Biochemist: The target is a FeoA domain protein from Clostridia, possibly just one domain of it, and the binder is an antibody Fv.

Target: MKNIMKLSEVPVNYTAKIINNHLKGLPKQRLLDLGIIKGSKIYVLRKSAWGDPTAYFVKGTCIALRVEEANNIEVELWD

Starting design: VH: EVQLVESGGGLVQPGGSLRLSCAASGFTLRSYIMHWVRQAPGKGLEWVASILAKVNIISYADSVKGRFTISADTSKNTAYLQMNSLRAEDTAVYYCARQDLRPGDGDDEPYYWGQGTLVTVSS VL: DIQMTQSPSSLSASVGDRVTITCRASQSIFSELAWYQQKPGKAPKLLIYSDTILQSGVPSRFSGSRSGTDFTLTISSLQPEDFATYYCQQFDILSFRWTFGQGTKVEIK

Predicted structure:
Amino acid sequence: MKNIMKLSEVPVNYTAKIINNHLKGLPKQRLLDLGIIKGSKIYVLRKSAWGDPTAYFVKGTCIALRVEEANNIEVELWD
Amino acid sequence: EVQLVESGGGLVQPGGSLRLSCAASGFTLRSYIMHWVRQAPGKGLEWVASILAKVNIISYADSVKGRFTISADTSKNTAYLQMNSLRAEDTAVYYCARQDLRPGDGDDEPYYWGQGTLVTVSS
Amino acid sequence: DIQMTQSPSSLSASVGDRVTITCRASQSIFSELAWYQQKPGKAPKLLIYSDTILQSGVPSRFSGSRSGTDFTLTISSLQPEDFATYYCQQFDILSFRWTFGQGTKVEIK
């Protein structure tokens, strides 16, 4: 049984699979509009120079999520 | 130790094709960002394309999009640049370069460059 | 859209001079800037990466600094081996692109 963790806890250079998205409002709609849903694979590219936000590669595009946003996304390590 | 060796350059007529190779040793190419950069005679450096083979992230400069294809064969630890529909302005020395995804991890150079291979597009 | 403006395009200086080269880039929280030295017929040599970090083996007379969107390479006391062309290079993680400045040729006065 794989452990469920927050996306914000996934280290750089790892891929995770989205299990649940607990975001509300516009941040949630942004991810849905990009097709980022349960089962999507999301790769952690890099943290900014300040450690937040973090850049991710998902659904063919790079996006930035702040720690507050990534804390609301449950994942399991995939790779 | 770490080496990047470009090959495949040469003389080609306009409209022709060439495939450049960047053979890597001393590291696993799959886990690094690989870049192609070119420099026309007497001109500055121009980025061409990038690939991160591990997750298949690929990007191209606008000047080459649709004509050039970057790829990697991780079993051969080699990156490629397929160049089609070549033009005189593609004449340049082509360098491959490696970029570390995890800067600050100690002994690796964050950017490592090969010595280049010359492509001449001329009638 | 990342835009890079490097200045000056050339300069003349004497051994011992303080030389300053600037790059202005579009602001990005995921951009990193590097500086290279290139001599004719040679591959570029990395001097500075991550805006300000000196590459191992590069003399301490080279330094990089950042103020907002302005990045500066400084050579505190120019040496004969420093006559070369210098390039800034930005990596933007979100667009997954490198962009080079147009270069600065440093010539003997």
């Amino acid at each position: 049984m794989k452990n469920i963790m927050k996306l914000s806890e996934v280290p750089v250079n790892y891929t995770a699979k989205i299990i649940n998205n607990h975001l509300k409002g516009l941040p949630k709609q942004r991810l849905l509009d990009l097709g980022i849903i349960k089962g999507s694979k999301i790769y952690v590219l890099r943290k900014s120079a300040w450690g937040d936000p973090t850049a991710y590669f998902v659904k063919g595009t790079c996006i930035a999520l702040r720690v507050e946003e990534a804390n609301n996304i449950e994942v399991e390590l995939w790779d | 130790e770490v080496q990047l060796v470009e090959s495949g350059g040469g003389l080609v007529q306009p409209g022709g094709s060439l495939r450049l190779s960047c053979a890597a040793s001393g590291f696993t190419l799959r886990s690094y960002i690989m870049h192609w950069v070119r420099q026309a005679p007497g001109k500055g450096l121009e980025w061409v394309a990038s690939i991160l083979a591990k997750v298949n992230i690929i990007s191209y400069a606008d000047s080459v999009k649709g004509r050039f294809t970057i790829s990697a064969d991780t079993s051969k630890n080699t990156a490629y640049l397929q160049m089609n529909s070549l033009r005189a302005e593609d004449t340049a020395v082509y360098y491959c370069a490696r970029q570390d995804l995890r800067p600050g991890d100690g002994d690796d150079e964050p950017y490592y460059w090969g010595q280049g291979t010359l492509v001449t597009v001329s009638s | 859209d990342i835009q890079m403006t490097q200045s000056p395009s050339s300069l003349s200086a004497s051994v011992g001079d303080r030389v300053t080269i600037t790059c202005r880039a579009s602001q990005s929280i995921f951009s990193e800037l590097a500086w290279y030295q290139q001599k004719p017929g040679k591959a570029p040599k990395l001097l500075i990466y991550s805006d300000t970090i000196l590459q191992s083996g590069v003399p301490s007379r080279f330094s990089g600094s950042r103020s907002g969107t302005d990045f500066t390479l400084t050579i505190s006391s120019l040496q004969p081996e420093d006559f070369a062309t210098y390039y800034c290079q930005q990596f933007d993680i979100l667009s997954f692109r490198w962009t080079f400045g147009q270069g600065t040729k440093v010539e003997i006065k």

Where is the site?

Structural biologist: Mostly on strands, where the target's Y43, L45, F57 and I63 offer hydrophobic surface alongside the charged R46. Numbering is sequential along each chain; binder residues carry VH or VL, and the others are the target's. All structures and outcomes here come from computation, not experiment.

Biochemist: What does VH P103→Q do?

Structural biologist: This CDR-H3 proline only grazes R46. Computed binding is about unchanged, so the starting design remains our reference, the best so far. Glutamine makes equally marginal contact, which probably explains it.

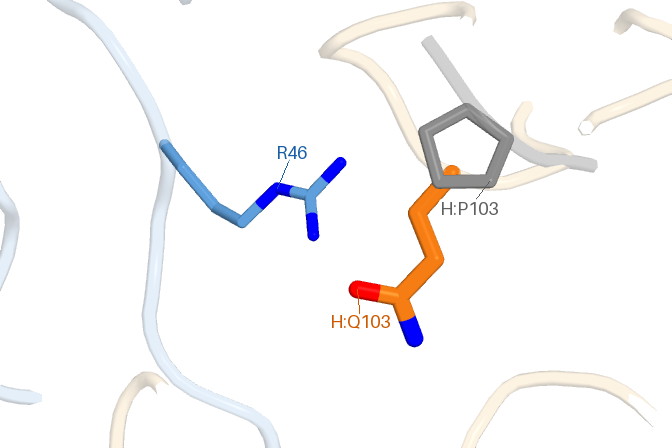
VH P103→Q near R46, with the old side chain gray, the new one orange and target residues blue. Dashes in these pictures mark polar contacts in a single prediction; some don't hold up in repeat predictions, and the text doesn't count them.

Biochemist: And VH K54→R/P103→G?

Structural biologist: The lysine, in CDR-H2, hydrogen-bonds to the backbone of N13, while the proline brushes R46. Computed binding stays roughly level, and the reference stands. Arginine rests against Y43 instead, perhaps an even trade, and glycine makes no lasting contact.

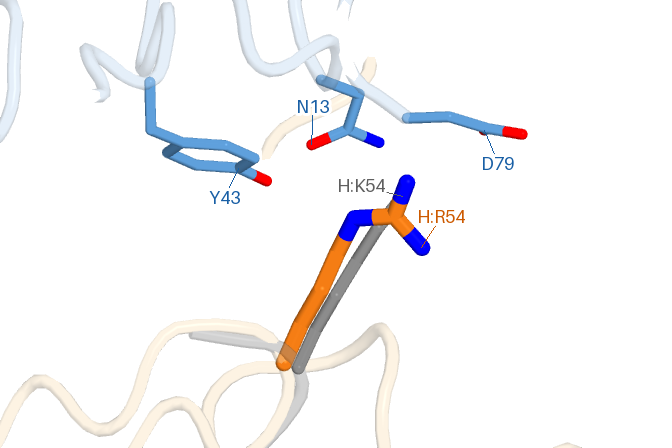
VH K54→R with the target's N13, Y43 and D79.

Biochemist: What about VH D100→S/P110→Y?

Structural biologist: Neither CDR-H3 residue has a stable target contact. Computed binding goes up, and this variant becomes the reference. Tyrosine hydrogen-bonds to R46, which serine lightly touches. The new bond is a plausible cause, but the mutations come together, so neither can take the credit alone.

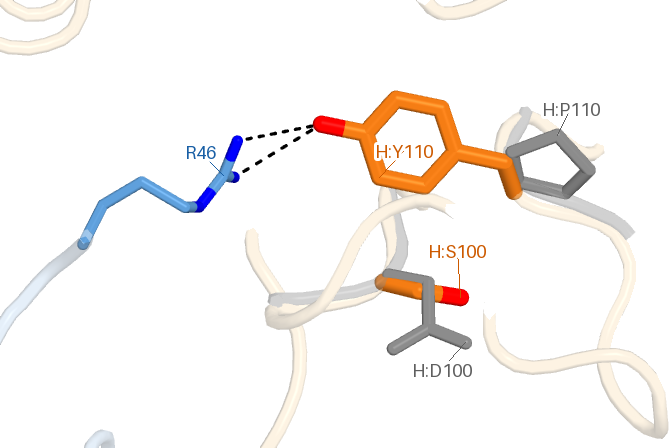
VH D100→S/P110→Y with the target's R46.

Biochemist: How does VL F30→W/F96→I fare?

Structural biologist: VL F30, in CDR-L1, nestles against S48, P53, T54, A55 and A64; VL F96, in CDR-L3, has no steady partner. Computed binding goes down. Tryptophan keeps only P53 and A64, and although isoleucine reaches L45, VH I57 and VL I93 lose it. The larger ring may fit poorly, but either mutation could be responsible.

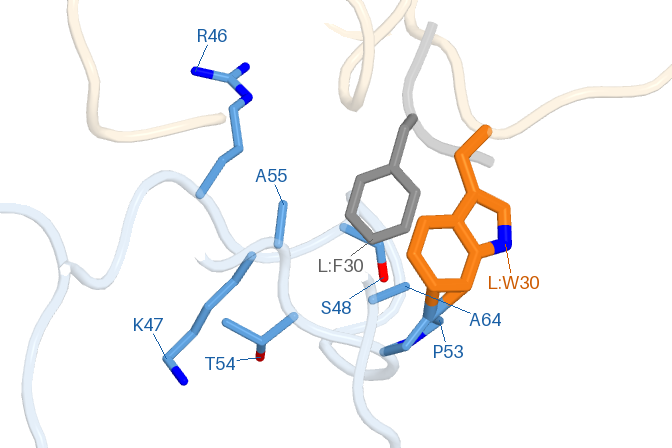
VL F30→W with target residues including S48, P53, T54, A55 and A64.

Biochemist: And VL I29→K?

Structural biologist: This CDR-L1 isoleucine lies against S48, W50 and P53. Computed binding falls. Lysine finds no stable contact, presumably because its charged tip prefers water to tryptophan and proline rings.

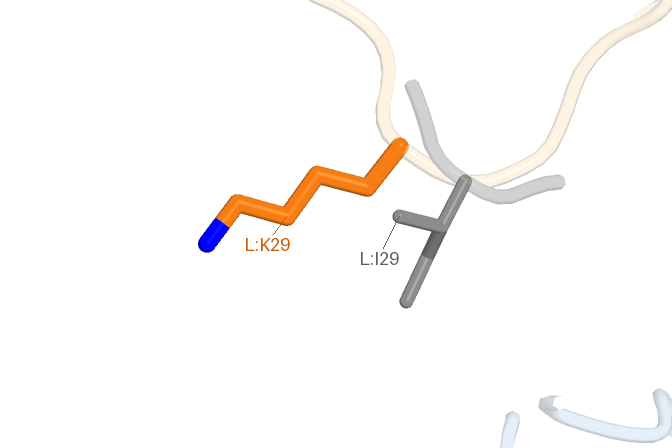
VL I29→K, with the old binder laid onto the new pose.

Biochemist: What happens with VH P103→I/VL I29→P?

Structural biologist: The old VH proline skims R46, and the old VL isoleucine meets S48, W50 and P53. There is little change in computed binding, so neither mutation is kept. VH I103 still skims R46; VL P29 retains W50 and P53 and forms a backbone hydrogen bond with A49. Being nonpolar, proline apparently substitutes where lysine cannot.

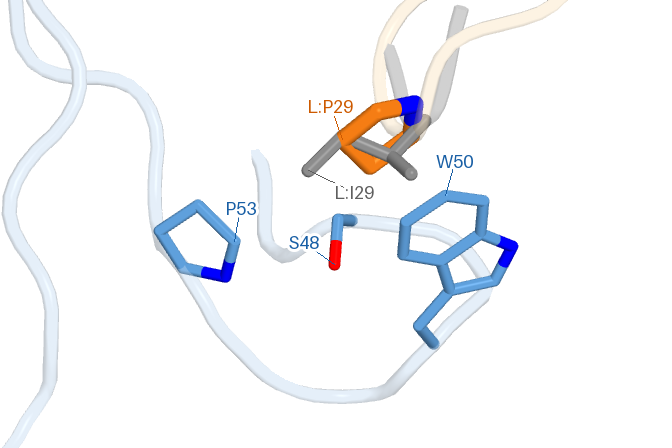
VL I29→P with the target's S48, W50 and P53.

Biochemist: What about VL L94→T?

Structural biologist: This CDR-L3 leucine sits against C62 and I63. Computed binding goes down sharply. Threonine only brushes C62 and A64, and VH L101 loses a backbone hydrogen bond to R46. A shorter, polar side chain probably leaves this hydrophobic patch poorly covered.

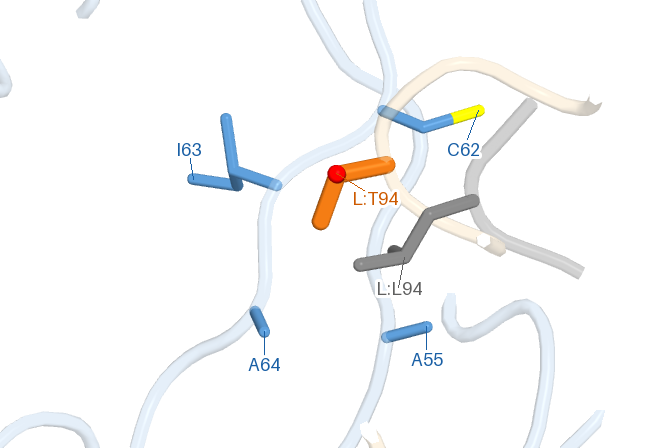
VL L94→T with the target's A55, C62, I63 and A64.

Biochemist: And VH K54→F/Y110→N?

Structural biologist: The lysine bonds to the N13 backbone and leans on Y43; the tyrosine bonds to R46. This pair sends computed binding down. Phenylalanine keeps only Y43, and asparagine makes no steady contact. Losing the hydrogen bonds is the likely cost, though their shares cannot be separated.

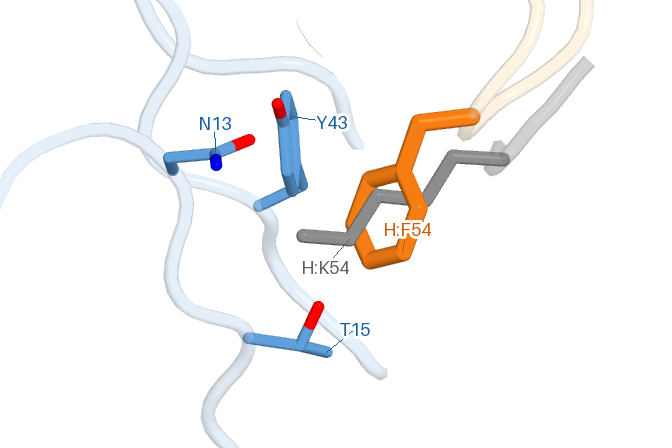
VH K54→F with the target's N13, T15 and Y43.

Biochemist: What does VH I57→L do?

Structural biologist: The isoleucine, in CDR-H2, contacts L45 and F57. Computed binding rises, making this the new reference. Leucine holds both and also reaches C62. Moving the branch point outward seems to improve the fit while keeping the hydrophobic character.

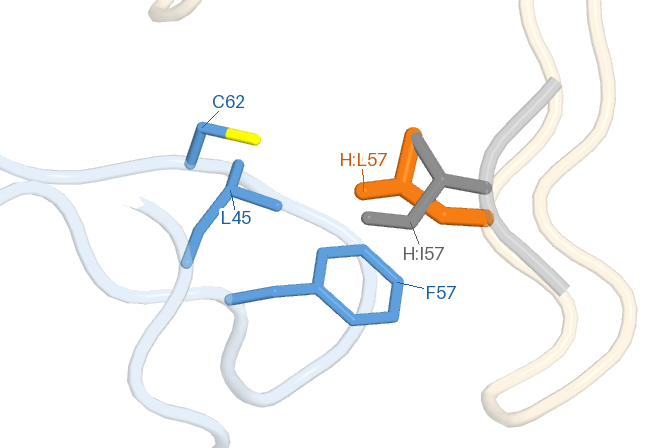
VH I57→L with the target's L45, F57 and C62.

Biochemist: And VH L52→P, in the same loop?

Structural biologist: That leucine rests on Y43. Computed binding goes far down. Proline has no stable contact and the pose shifts, with VH R30 gaining a bond to N13 while VH L57 leaves L45. Proline may distort the loop as well as remove the packing against Y43.

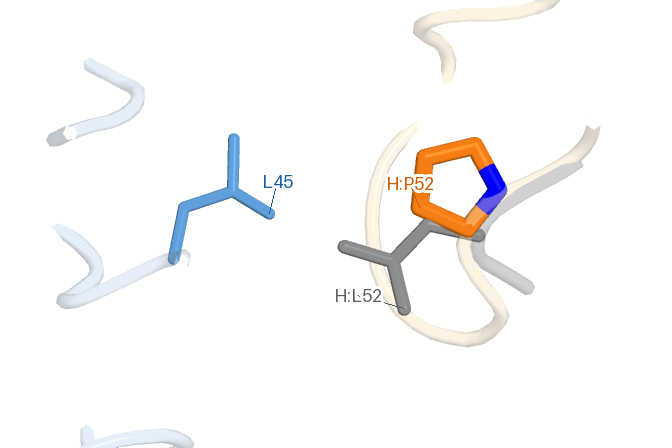
VH L52→P with the target's L45, the old binder laid onto the new pose.

Biochemist: How about VL F30→E?

Structural biologist: The ring covers S48, P53, T54, A55 and A64. Computed binding drops steeply. Glutamate merely grazes P53, and neighboring VL I29 loses its contacts with S48, A49 and W50. This uncharged patch probably offers too little to repay burying a carboxylate.

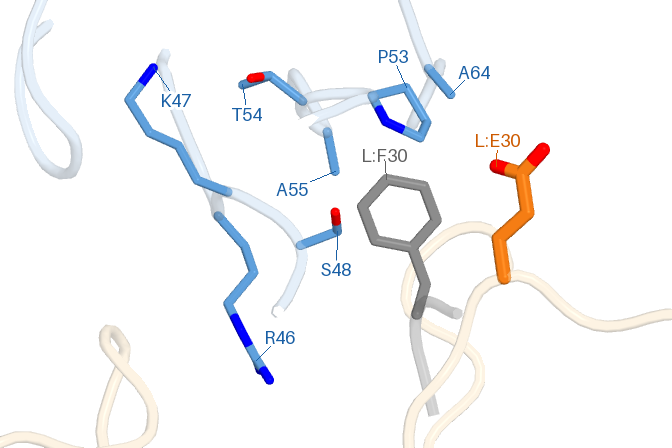
VL F30→E with target residues including S48, P53, T54, A55 and A64.

Biochemist: And VH L57→N?

Structural biologist: The leucine touches L45, F57 and C62. The result is a large fall in computed binding. Asparagine keeps only F57. It is similar in size but polar, suggesting that this position needs hydrophobicity as well as shape.

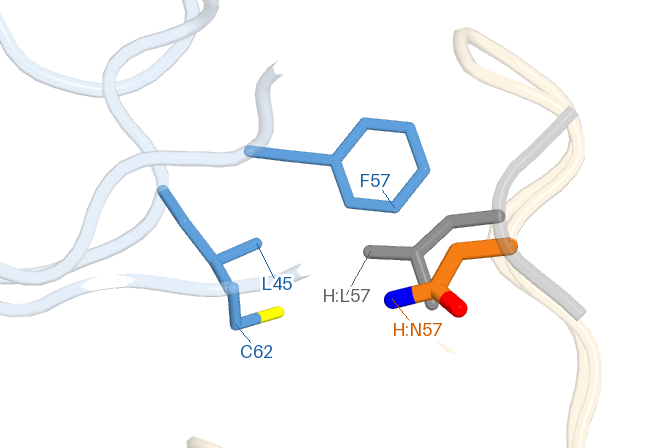
VH L57→N with the target's L45, F57 and C62.

Biochemist: What about VL L94→F?

Structural biologist: In the current reference, this leucine meets A55, C62, I63 and A64. Computed binding goes down a long way. Phenylalanine keeps all but C62, while VL I29 loses S48, A49 and W50. The rigid ring may nudge VL out of place. Taken with threonine, this suggests that both size and hydrophobicity matter.

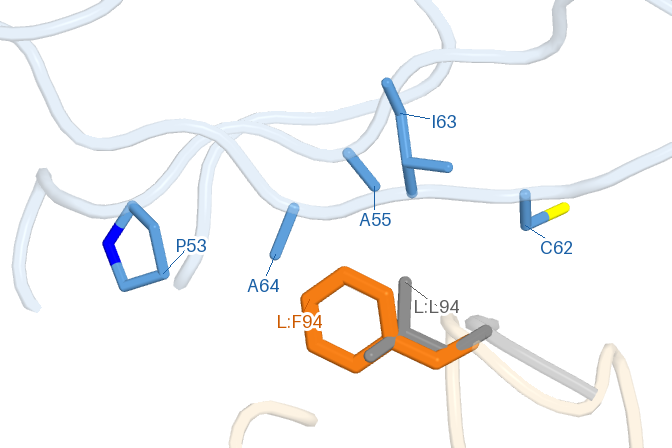
VL L94→F with the target's P53, A55, C62, I63 and A64.

Biochemist: And VH L101→Y/VL S95→L?

Structural biologist: The CDR-H3 leucine lies against N13 and has a backbone hydrogen bond to R46; the CDR-L3 serine has no lasting contact. Computed binding goes up, and the variant becomes the reference. Tyrosine keeps N13 without that bond, and VL L95 has no steady partner. Elsewhere, VH S100 gains a backbone hydrogen bond to R46 and VL F96 reaches L45, while VL I29 loses S48, A49 and W50. The benefit may be indirect; the contacts don't single out either mutation.

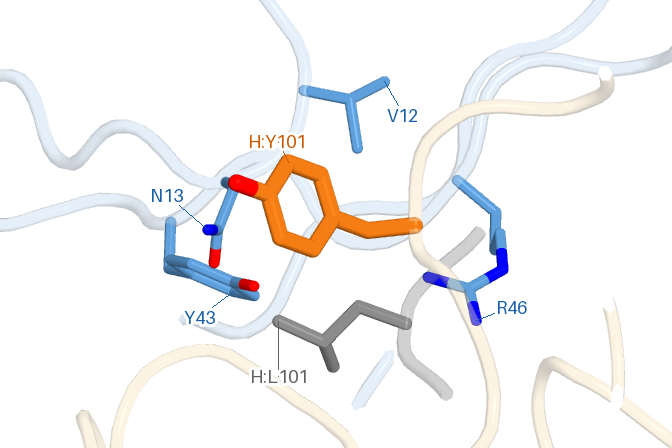
VH L101→Y with the target's V12, N13, Y43 and R46.

Biochemist: What does VH Q99→R do?

Structural biologist: This CDR-H3 glutamine lightly touches R46. Computed binding goes down markedly. Arginine puts a positive charge beside R46, and VH S100 loses its bond there. Repulsion likely outweighs the contacts gained elsewhere with V12 and C62.

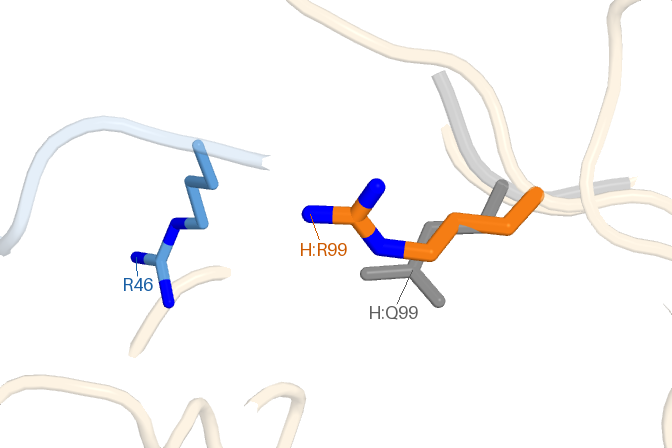
VH Q99→R with the target's R46.

Biochemist: Which design is best overall?

Structural biologist: The one carrying VH I57→L/D100→S/L101→Y/P110→Y and VL S95→L. Its computed binding is far above the start's, and its interface is predicted with confidence.

Final design: VH: EVQLVESGGGLVQPGGSLRLSCAASGFTLRSYIMHWVRQAPGKGLEWVASILAKVNLISYADSVKGRFTISADTSKNTAYLQMNSLRAEDTAVYYCARQSYRPGDGDDEYYYWGQGTLVTVSS VL: DIQMTQSPSSLSASVGDRVTITCRASQSIFSELAWYQQKPGKAPKLLIYSDTILQSGVPSRFSGSRSGTDFTLTISSLQPEDFATYYCQQFDILLFRWTFGQGTKVEIK

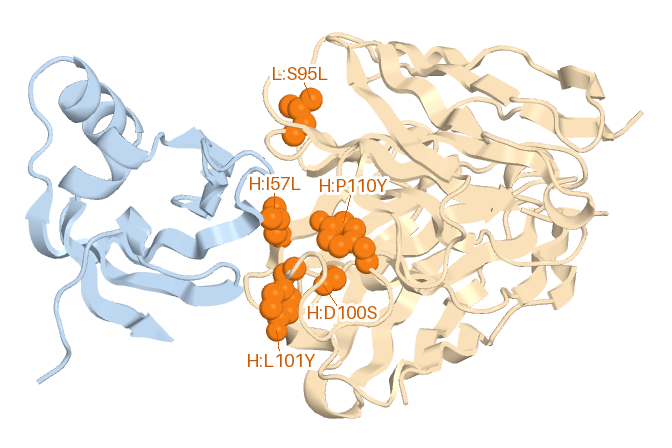
The whole final complex, target pale blue and binder pale orange, with side chains that differ from the start as orange spheres.

Biochemist: So what does this target want from a binder?

Structural biologist: The predictions favor closely fitted hydrophobic side chains: phenylalanine at VL 30 on the patch around P53, and leucines at VL 94 on C62 and I63, at VH 57 on L45 and F57, and at VH 52 on Y43. The favored design adds hydrogen bonds, from VH Y110 and VH S100 to R46 and from VH K54 to N13, though their individual worth is unresolved. VH 103 appears tolerant, and VL 29 seems to accept isoleucine or proline but not lysine.

They argue against polar or charged replacements on the hydrophobic patches, a bulky ring at VL 94 and possibly a larger one at VL 30, proline at VH 52, and positive charge next to R46.